The target was chorismate mutase from Vibrio: MARQTHHLDNVIARLLRDRGLIKHEIESYLKREVYHLQPNEIAKVKKYAMHFGLDAQGKLIEEILEIRRESLIHKLTHSAIETKPLSVA

The starting antibody Fv, with heavy and light chains each numbered sequentially, was: VH: QVQLVESGPEMRKPGESLKISCKTSGYLSSRYDIAWVRQLPGKGLQWMGIISLKDGETRYHPSVQGHVTMSTDSSLTTAYLQWSSLKASDTGIYYCARQKHLAPNDRILSSWGQGTLVTVSS VL: DIQLTQSPDSLAVSLGERATINCKSSQSLFYSGNNLNYLAWYQHKSGQPPKLLFFWASFRGSGVSDRFSGSGSGTDFTLTIDNLQAEDVALYYCQHIYGDVSNFGQGTKLEIK

Predicted structure:
Amino acid sequence: MARQTHHLDNVIARLLRDRGLIKHEIESYLKREVYHLQPNEIAKVKKYAMHFGLDAQGKLIEEILEIRRESLIHKLTHSAIETKPLSVA
Amino acid sequence: QVQLVESGPEMRKPGESLKISCKTSGYLSSRYDIAWVRQLPGKGLQWMGIISLKDGETRYHPSVQGHVTMSTDSSLTTAYLQWSSLKASDTGIYYCARQKHLAPNDRILSSWGQGTLVTVSS
Amino acid sequence: DIQLTQSPDSLAVSLGERATINCKSSQSLFYSGNNLNYLAWYQHKSGQPPKLLFFWASFRGSGVSDRFSGSGSGTDFTLTIDNLQAEDVALYYCQHIYGDVSNFGQGTKLEIK
């Protein structure tokens, strides 16, 4: 936990711990589900870097990771809520 | 990470119209929801409503429903807050904030613009 | 309609000491479907926009010092600031973050004694 640098990684880790995962399982989950880019994502990042430069590449990667983190948190918090009265955007 | 830049200070008289803006930055910004929060003189923070940059859908706090309009531009990178007829009681500071959708129905205001001072006086 | 009442309205705390701010909700903010308390804390320093400190009562926001902690459940919540520093002088707000409408508490002013 202390080795996590992104605050949403800490959120994911805490939600996973509450589901019973231990430290090594949590670290493996984050590596696989957040940080391991898929081939199509790698291709998108490479095309972006060729058109807009390396600074833009870093920003795109950070946005992809952020979308992944938010999607995982959403899944981890929605597994038991389908009957809740909602006015969600 | 995401930056929100609001339009500059405004001075108006009661009855005049006004439109202020909140420009988002980032390569995937169309996935954001933007909340508007105001602070009236001598008051705390008040959540006014939200607009989705994905599709332009809005929700308003009942206290401002019918008094303000939220909208977005065609590029879905700028949120707007608009009055057709300002009141002196609208004087205050207006913040935009990115609302994260982490859990169902949450209103987590993670990143904030610098605020727009709106002054409405005769 | 959920109302939040903070206490105290203001407090003065010596440098290096602990500040404690309470937030009481008129209704429970705990949702058994996901075991989360739908409560956030914000710091609002003069001349700056508000800053998210905690969400879901105790989940730390980005860039928030370990001196801060959020706790509580149901209707009673606490923001704690250990080893108080001069830069902690601010207004502090709780916010219920569930549903169509969201409200802030009235705010708590924190000063150095």

Every structure was modelled, and each gain, loss or retention of binding was computed rather than measured.

The first mutant, light Phe55Arg, replaced a framework ring that rested against target Val11. Predicted binding was far weaker, and the starting design remained the template. No reliable pose emerged, but a charged side chain was probably a poor partner for the nonpolar valine.

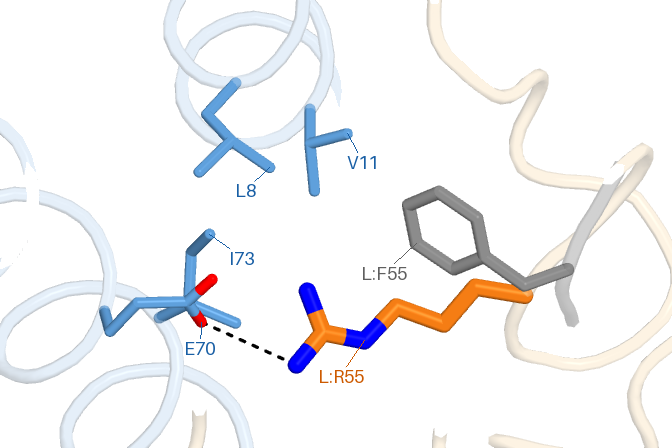
Light Phe55Arg near target Leu8, Val11, Glu70 and Ile73, with the old side chain gray, the new one orange and target residues blue. Each close-up shows one of several predicted models, with close polar atoms joined by dashes; the text goes by what most predictions agree on, which may be fewer bonds.

Heavy Gly26His + Arg31Phe + Arg59Ser + Asn105His changed positions with little hold on the target, Gly26 only grazing target Glu63. Predicted affinity was lower. His26 remained marginal, Phe31 reached target Ile67, and the others made no lasting contact. The contacts did not explain the loss, and no single mutation could be blamed.

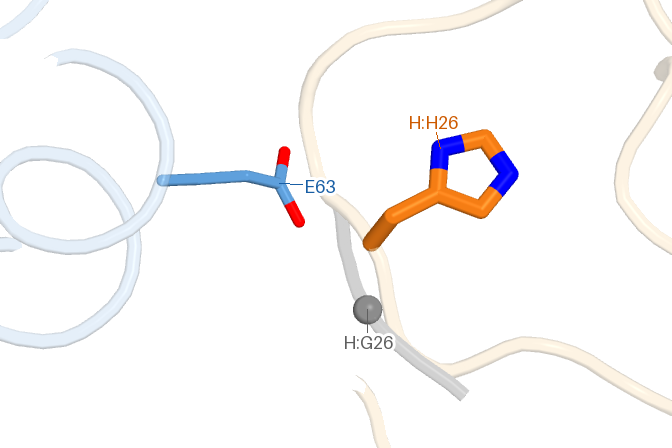
Heavy Gly26His beside target Glu63.

The next mutant was heavy Tyr27Ser + Lys100Arg + light Tyr31His + Gly33Glu. Tyr27 had lain against target Tyr48, Ala56, Lys59 and Glu63, its backbone hydrogen-bonded to Glu63. Lys100 had formed salt bridges with target Glu66 and Glu70, while the light residues had no steady partners. Predicted binding was about unchanged, and the template stayed. Arg100 kept the salt bridges, but Ser27 only brushed Glu63, and heavy Leu28 lost its backbone bond to that residue. Either these losses mattered little or the other mutations offset them.

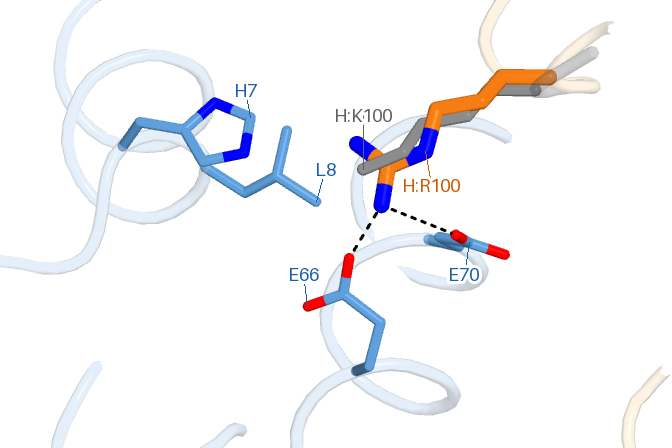
Heavy Lys100Arg with target His7, Leu8, Glu66 and Glu70.

Light Tyr31Ser + Gly33Phe + Phe59Asp + Gly61Gln altered Phe59, which covered target Val11, Arg14 and Leu15, and Gly61, which skimmed target His7. The other positions had no stable contact. The combination was predicted to weaken binding greatly, and it yielded no trustworthy pose. Putting a carboxylate on a largely nonpolar patch was a plausible cause, though not an isolated one.

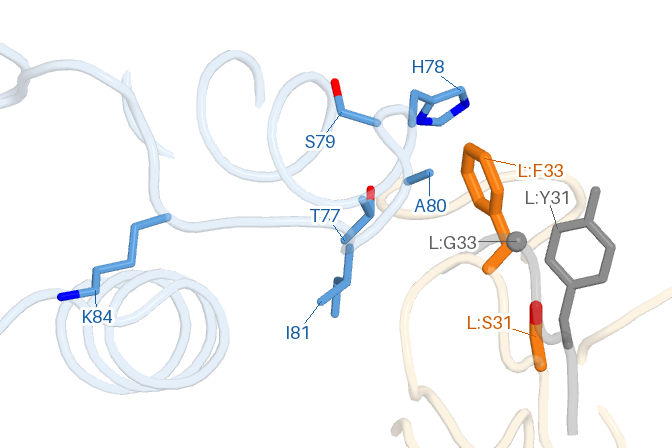
Light Gly33Phe and Tyr31Ser near target Thr77 through Ile81 and Lys84.

Heavy Pro104Tyr replaced a CDR-H3 residue touching target Thr77 and His78. Predicted affinity held roughly level, so the mutation was not kept. Tyrosine met His78 but not Thr77, suggesting that this position had room for a large ring without rewarding it.

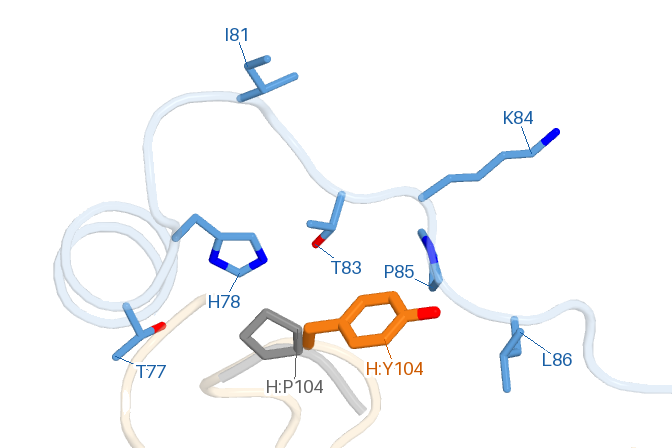
Heavy Pro104Tyr near target Thr77, His78 and Ile81.

Heavy Leu102Asp changed a residue that nestled against target Glu70 and Ile73 and hydrogen-bonded to Thr77 through its backbone. Predicted binding was weaker. The pose shifted, with Asp102 bonding to target His74 and heavy Tyr32 to Glu70, while heavy Tyr27 and Leu28 lost their backbone bonds to target Glu63. A short acid probably could neither cover Ile73 nor sit comfortably beside Glu70.

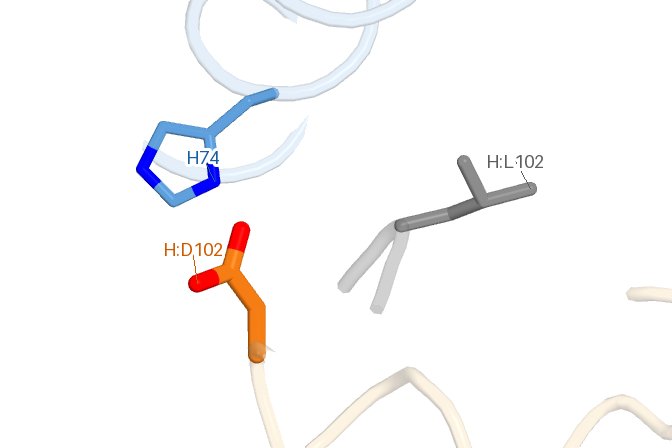
Heavy Leu102Asp with target His74, the old binder laid onto the new pose.

Light Phe59Leu put a smaller hydrophobic side chain in place of the ring over target Val11, Arg14 and Leu15. This was predicted to weaken binding. Leucine only just reached Val11 and Arg14, and the binder moved. Light Trp56 took over Val11 from light Phe55, and light Ser58 lost its backbone bond to Arg14. The patch seemed to need a broad aromatic face, consistent with the earlier mutant carrying Asp59.

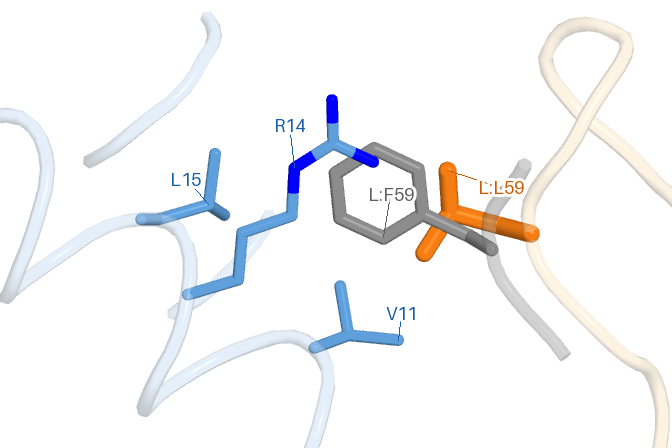
Light Phe59Leu against target Val11, Arg14 and Leu15.

Light Gly99Asp added a charge at a CDR-L3 position with no steady target contact. Predicted binding stayed much the same, as did the template. The aspartate found no partner either, which probably explained its lack of effect.

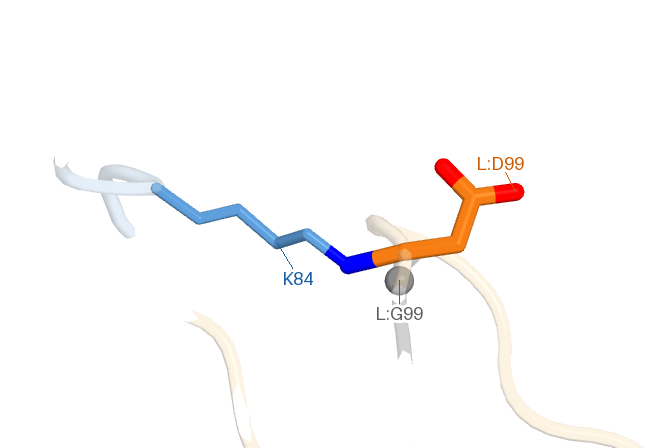
Light Gly99Asp near target Lys84.

Light Tyr31Asn removed a CDR-L1 ring that had not consistently touched the target. Predicted affinity was essentially unchanged, and the mutation was set aside. Asparagine also stayed clear, so this side chain appeared to contribute little.

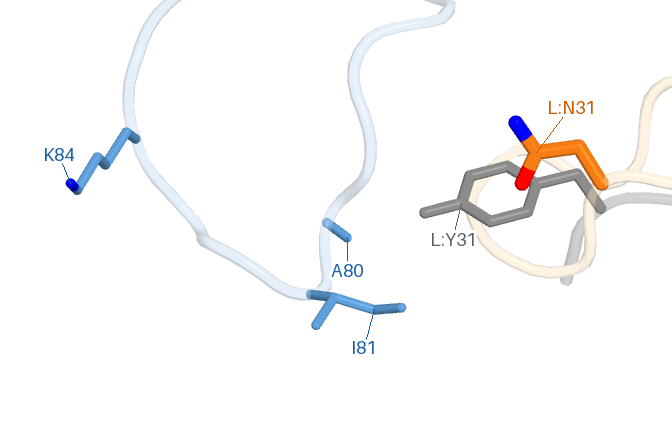
Light Tyr31Asn near target Ala80, Ile81 and Lys84.

Light Asp100Met replaced a CDR-L3 acid that lacked a regular target partner. Predicted binding was weaker. Methionine made no steady contact either, so the contacts offered no explanation.

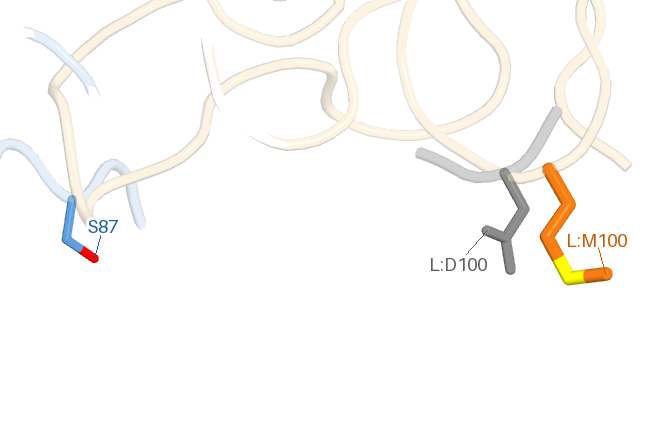
Light Asp100Met near target Ser87.

Heavy His101Gln + Leu102Met + Pro104Asp + light Ser58Asp came next. On the target, His101 had grazed His74, Leu102 had engaged Glu70, Ile73 and Thr77, Pro104 had touched Thr77 and His78, and Ser58 had hydrogen-bonded to Arg14. The set was predicted to strengthen binding and became the template.

In a shifted pose, Gln101 stayed peripheral, while Met102 kept Glu70 and Ile73 and extended to target Leu8. Asp104 hydrogen-bonded to His74 and His78 and touched target Ile81, and Asp58 formed a salt bridge with Arg14. Heavy Tyr32 gained a bond to target Glu63, while heavy Ala103 left Thr77. Longer nonpolar reach and well-matched acids could each have helped, but their contributions were not separated.

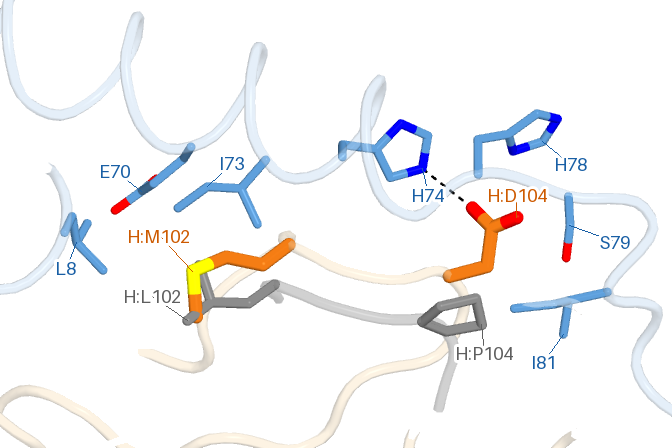
Heavy Leu102Met and Pro104Asp among target Leu8, Glu70, Ile73, His74, His78 and Ile81.

Light Gly61Tyr introduced a ring where glycine had scarcely met target His7. Predicted affinity was much lower than the new template's. Tyrosine did lie against His7, and heavy Ala103 regained target Thr77, but heavy Tyr32 lost its bond to target Glu63. The loop may have needed glycine's small size or backbone freedom, which would also fit the earlier mutant containing Gln61.

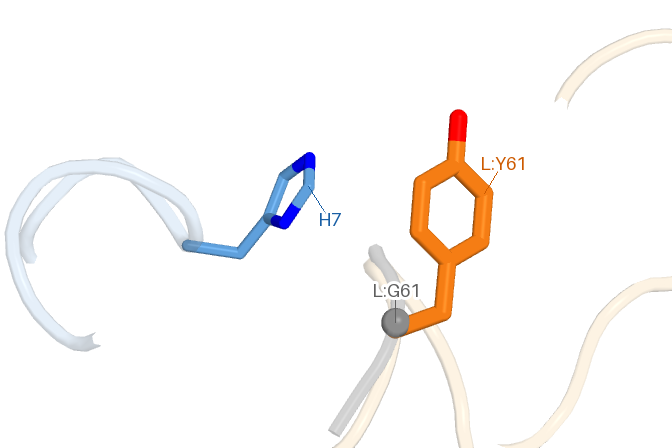
Light Gly61Tyr beside target His7.

Light Asn34Asp altered an amide that hydrogen-bonded to the backbone of target Thr77 and leaned on Ile81. Predicted binding was far weaker. The pose moved, leaving aspartate in only faint contact with Thr77. Asparagine had probably donated a hydrogen bond to the backbone carbonyl, something a carboxylate of the same size could not do.

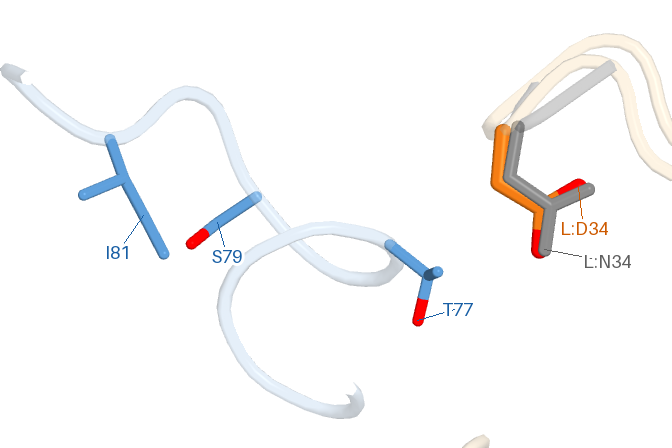
Light Asn34Asp near target Thr77, Ser79 and Ile81.

Heavy Leu28Phe enlarged a CDR-H1 residue that sat against target Glu63 and Ile67, with a backbone bond to Glu63. Predicted affinity was higher, and the mutation joined the template. Phenylalanine preserved those contacts and added target Leu60 and Ile64. The ring probably covered a hydrophobic stretch of helix that leucine had only partly reached.

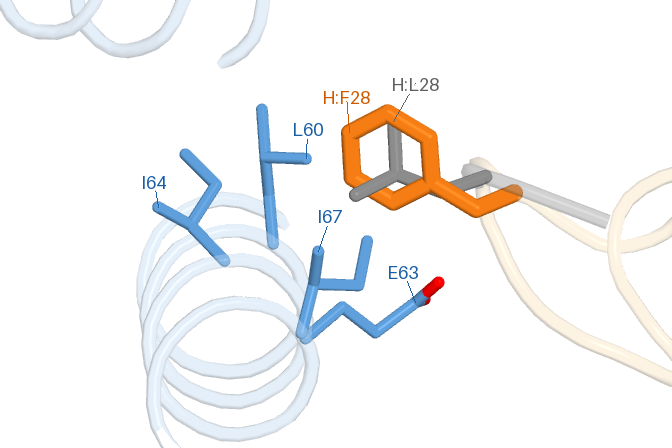
Heavy Leu28Phe against target Leu60, Glu63, Ile64 and Ile67.

Heavy Arg31Lys kept the positive charge at a position that by then touched target Ile67. Predicted binding was about the same, so arginine stayed. Lysine lost that contact, while heavy Gln101 gained a backbone bond to target Glu70. The contact from position 31 appeared to be worth little, in keeping with the earlier mutant containing Phe31.

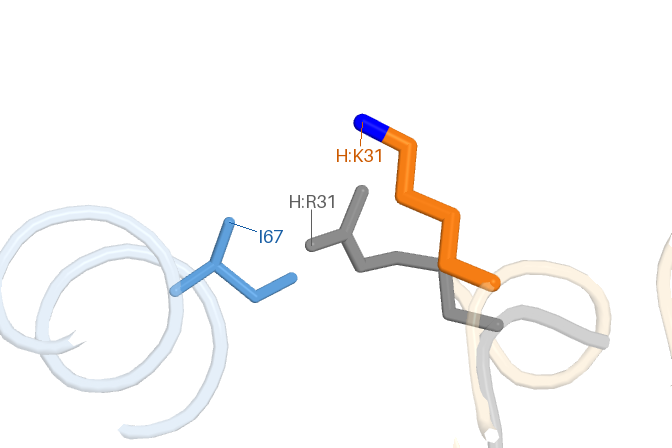
Heavy Arg31Lys near target Ile67.

Heavy Lys100Ala shortened a side chain that lay along target Glu70 and formed salt bridges with it and Glu66. The mutation was predicted to strengthen binding and was carried forward. Alanine hardly touched Glu70, but heavy Gln101 made a backbone bond to it, and heavy Asp104 settled against target His78. The salt bridges may not have repaid the cost of desolvating and confining a long charged side chain, particularly with heavy Arg98 already paired to Glu70. Arginine at position 100 would have shared that cost.

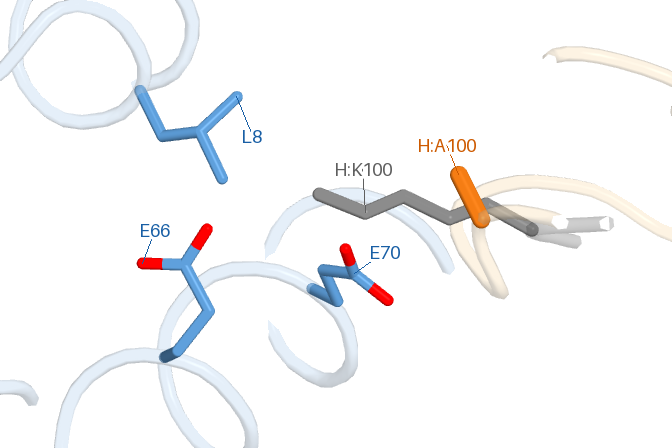
Heavy Lys100Ala with target Leu8, Glu66 and Glu70.

Heavy Phe28Leu + Arg31Ile + Tyr32Asp + light Asp58Gly touched both chains. On the target, Phe28 had spanned Leu60, Glu63, Ile64 and Ile67, Arg31 had brushed Ile67, Tyr32 had hydrogen-bonded to Glu63, and Asp58 had paired with Arg14. Predicted binding was much weaker. The pose shifted, and none of the new residues held a steady contact. Heavy Tyr27, Gln101 and Asp104 also lost contacts with target Lys44, Glu70 and His78, respectively. Removing several anchors together, and placing an acid near Glu63, probably unseated the binder, though the blame could not be divided.

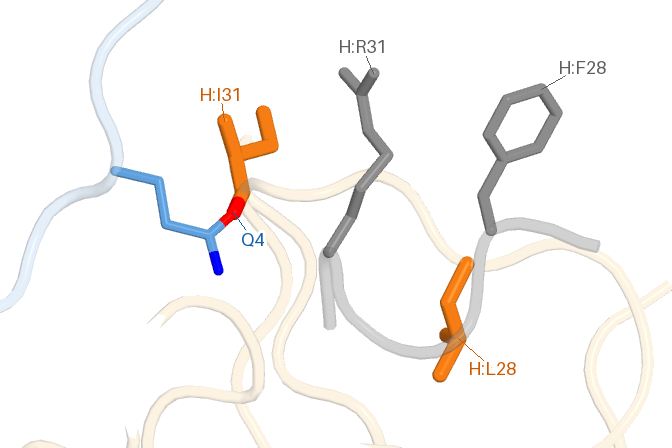
Heavy Phe28Leu and Arg31Ile with target Gln4, the old binder laid onto the new pose.

The best design was the template carrying heavy Leu28Phe + Lys100Ala + His101Gln + Leu102Met + Pro104Asp + light Ser58Asp. Its predicted binding was far stronger than that of the starting design, and its interface was modelled with confidence.

Its sequence was: VH: QVQLVESGPEMRKPGESLKISCKTSGYFSSRYDIAWVRQLPGKGLQWMGIISLKDGETRYHPSVQGHVTMSTDSSLTTAYLQWSSLKASDTGIYYCARQAQMADNDRILSSWGQGTLVTVSS VL: DIQLTQSPDSLAVSLGERATINCKSSQSLFYSGNNLNYLAWYQHKSGQPPKLLFFWADFRGSGVSDRFSGSGSGTDFTLTIDNLQAEDVALYYCQHIYGDVSNFGQGTKLEIK

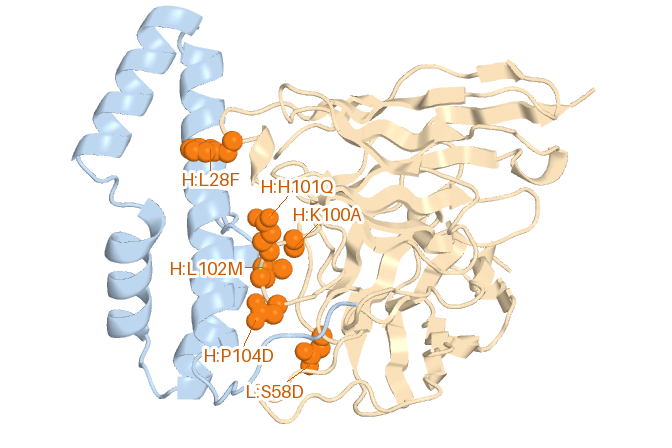
The final complex, with the target pale blue, the binder pale orange and side chains that differ from the start as orange spheres.

Overall, the predictions favored broad nonpolar side chains against the target's helices: phenylalanine at heavy 28 over target Leu60, Ile64 and Ile67, at light 55 on Val11, and at light 59 across Val11, Arg14 and Leu15. Heavy 102 suited a hydrophobic residue reaching target Ile73, with light Trp56 on the same patch.

The favored polar arrangement had heavy Tyr32 and the backbones of heavy 27 and 28 bonded to target Glu63, heavy Arg98 paired with Glu70, heavy Asp104 with His74 and His78, and light Asp58 with Arg14. None of these pairings was tested alone. Alanine was preferred to lysine at heavy 100, despite the nearby target glutamates.

The predictions argued against arginine at light 55, aspartate at heavy 102, a smaller side chain at light 59 and bulk at light 61. They also favored keeping light Asn34 and light Asp100, although neither was among the final model's steady contacts.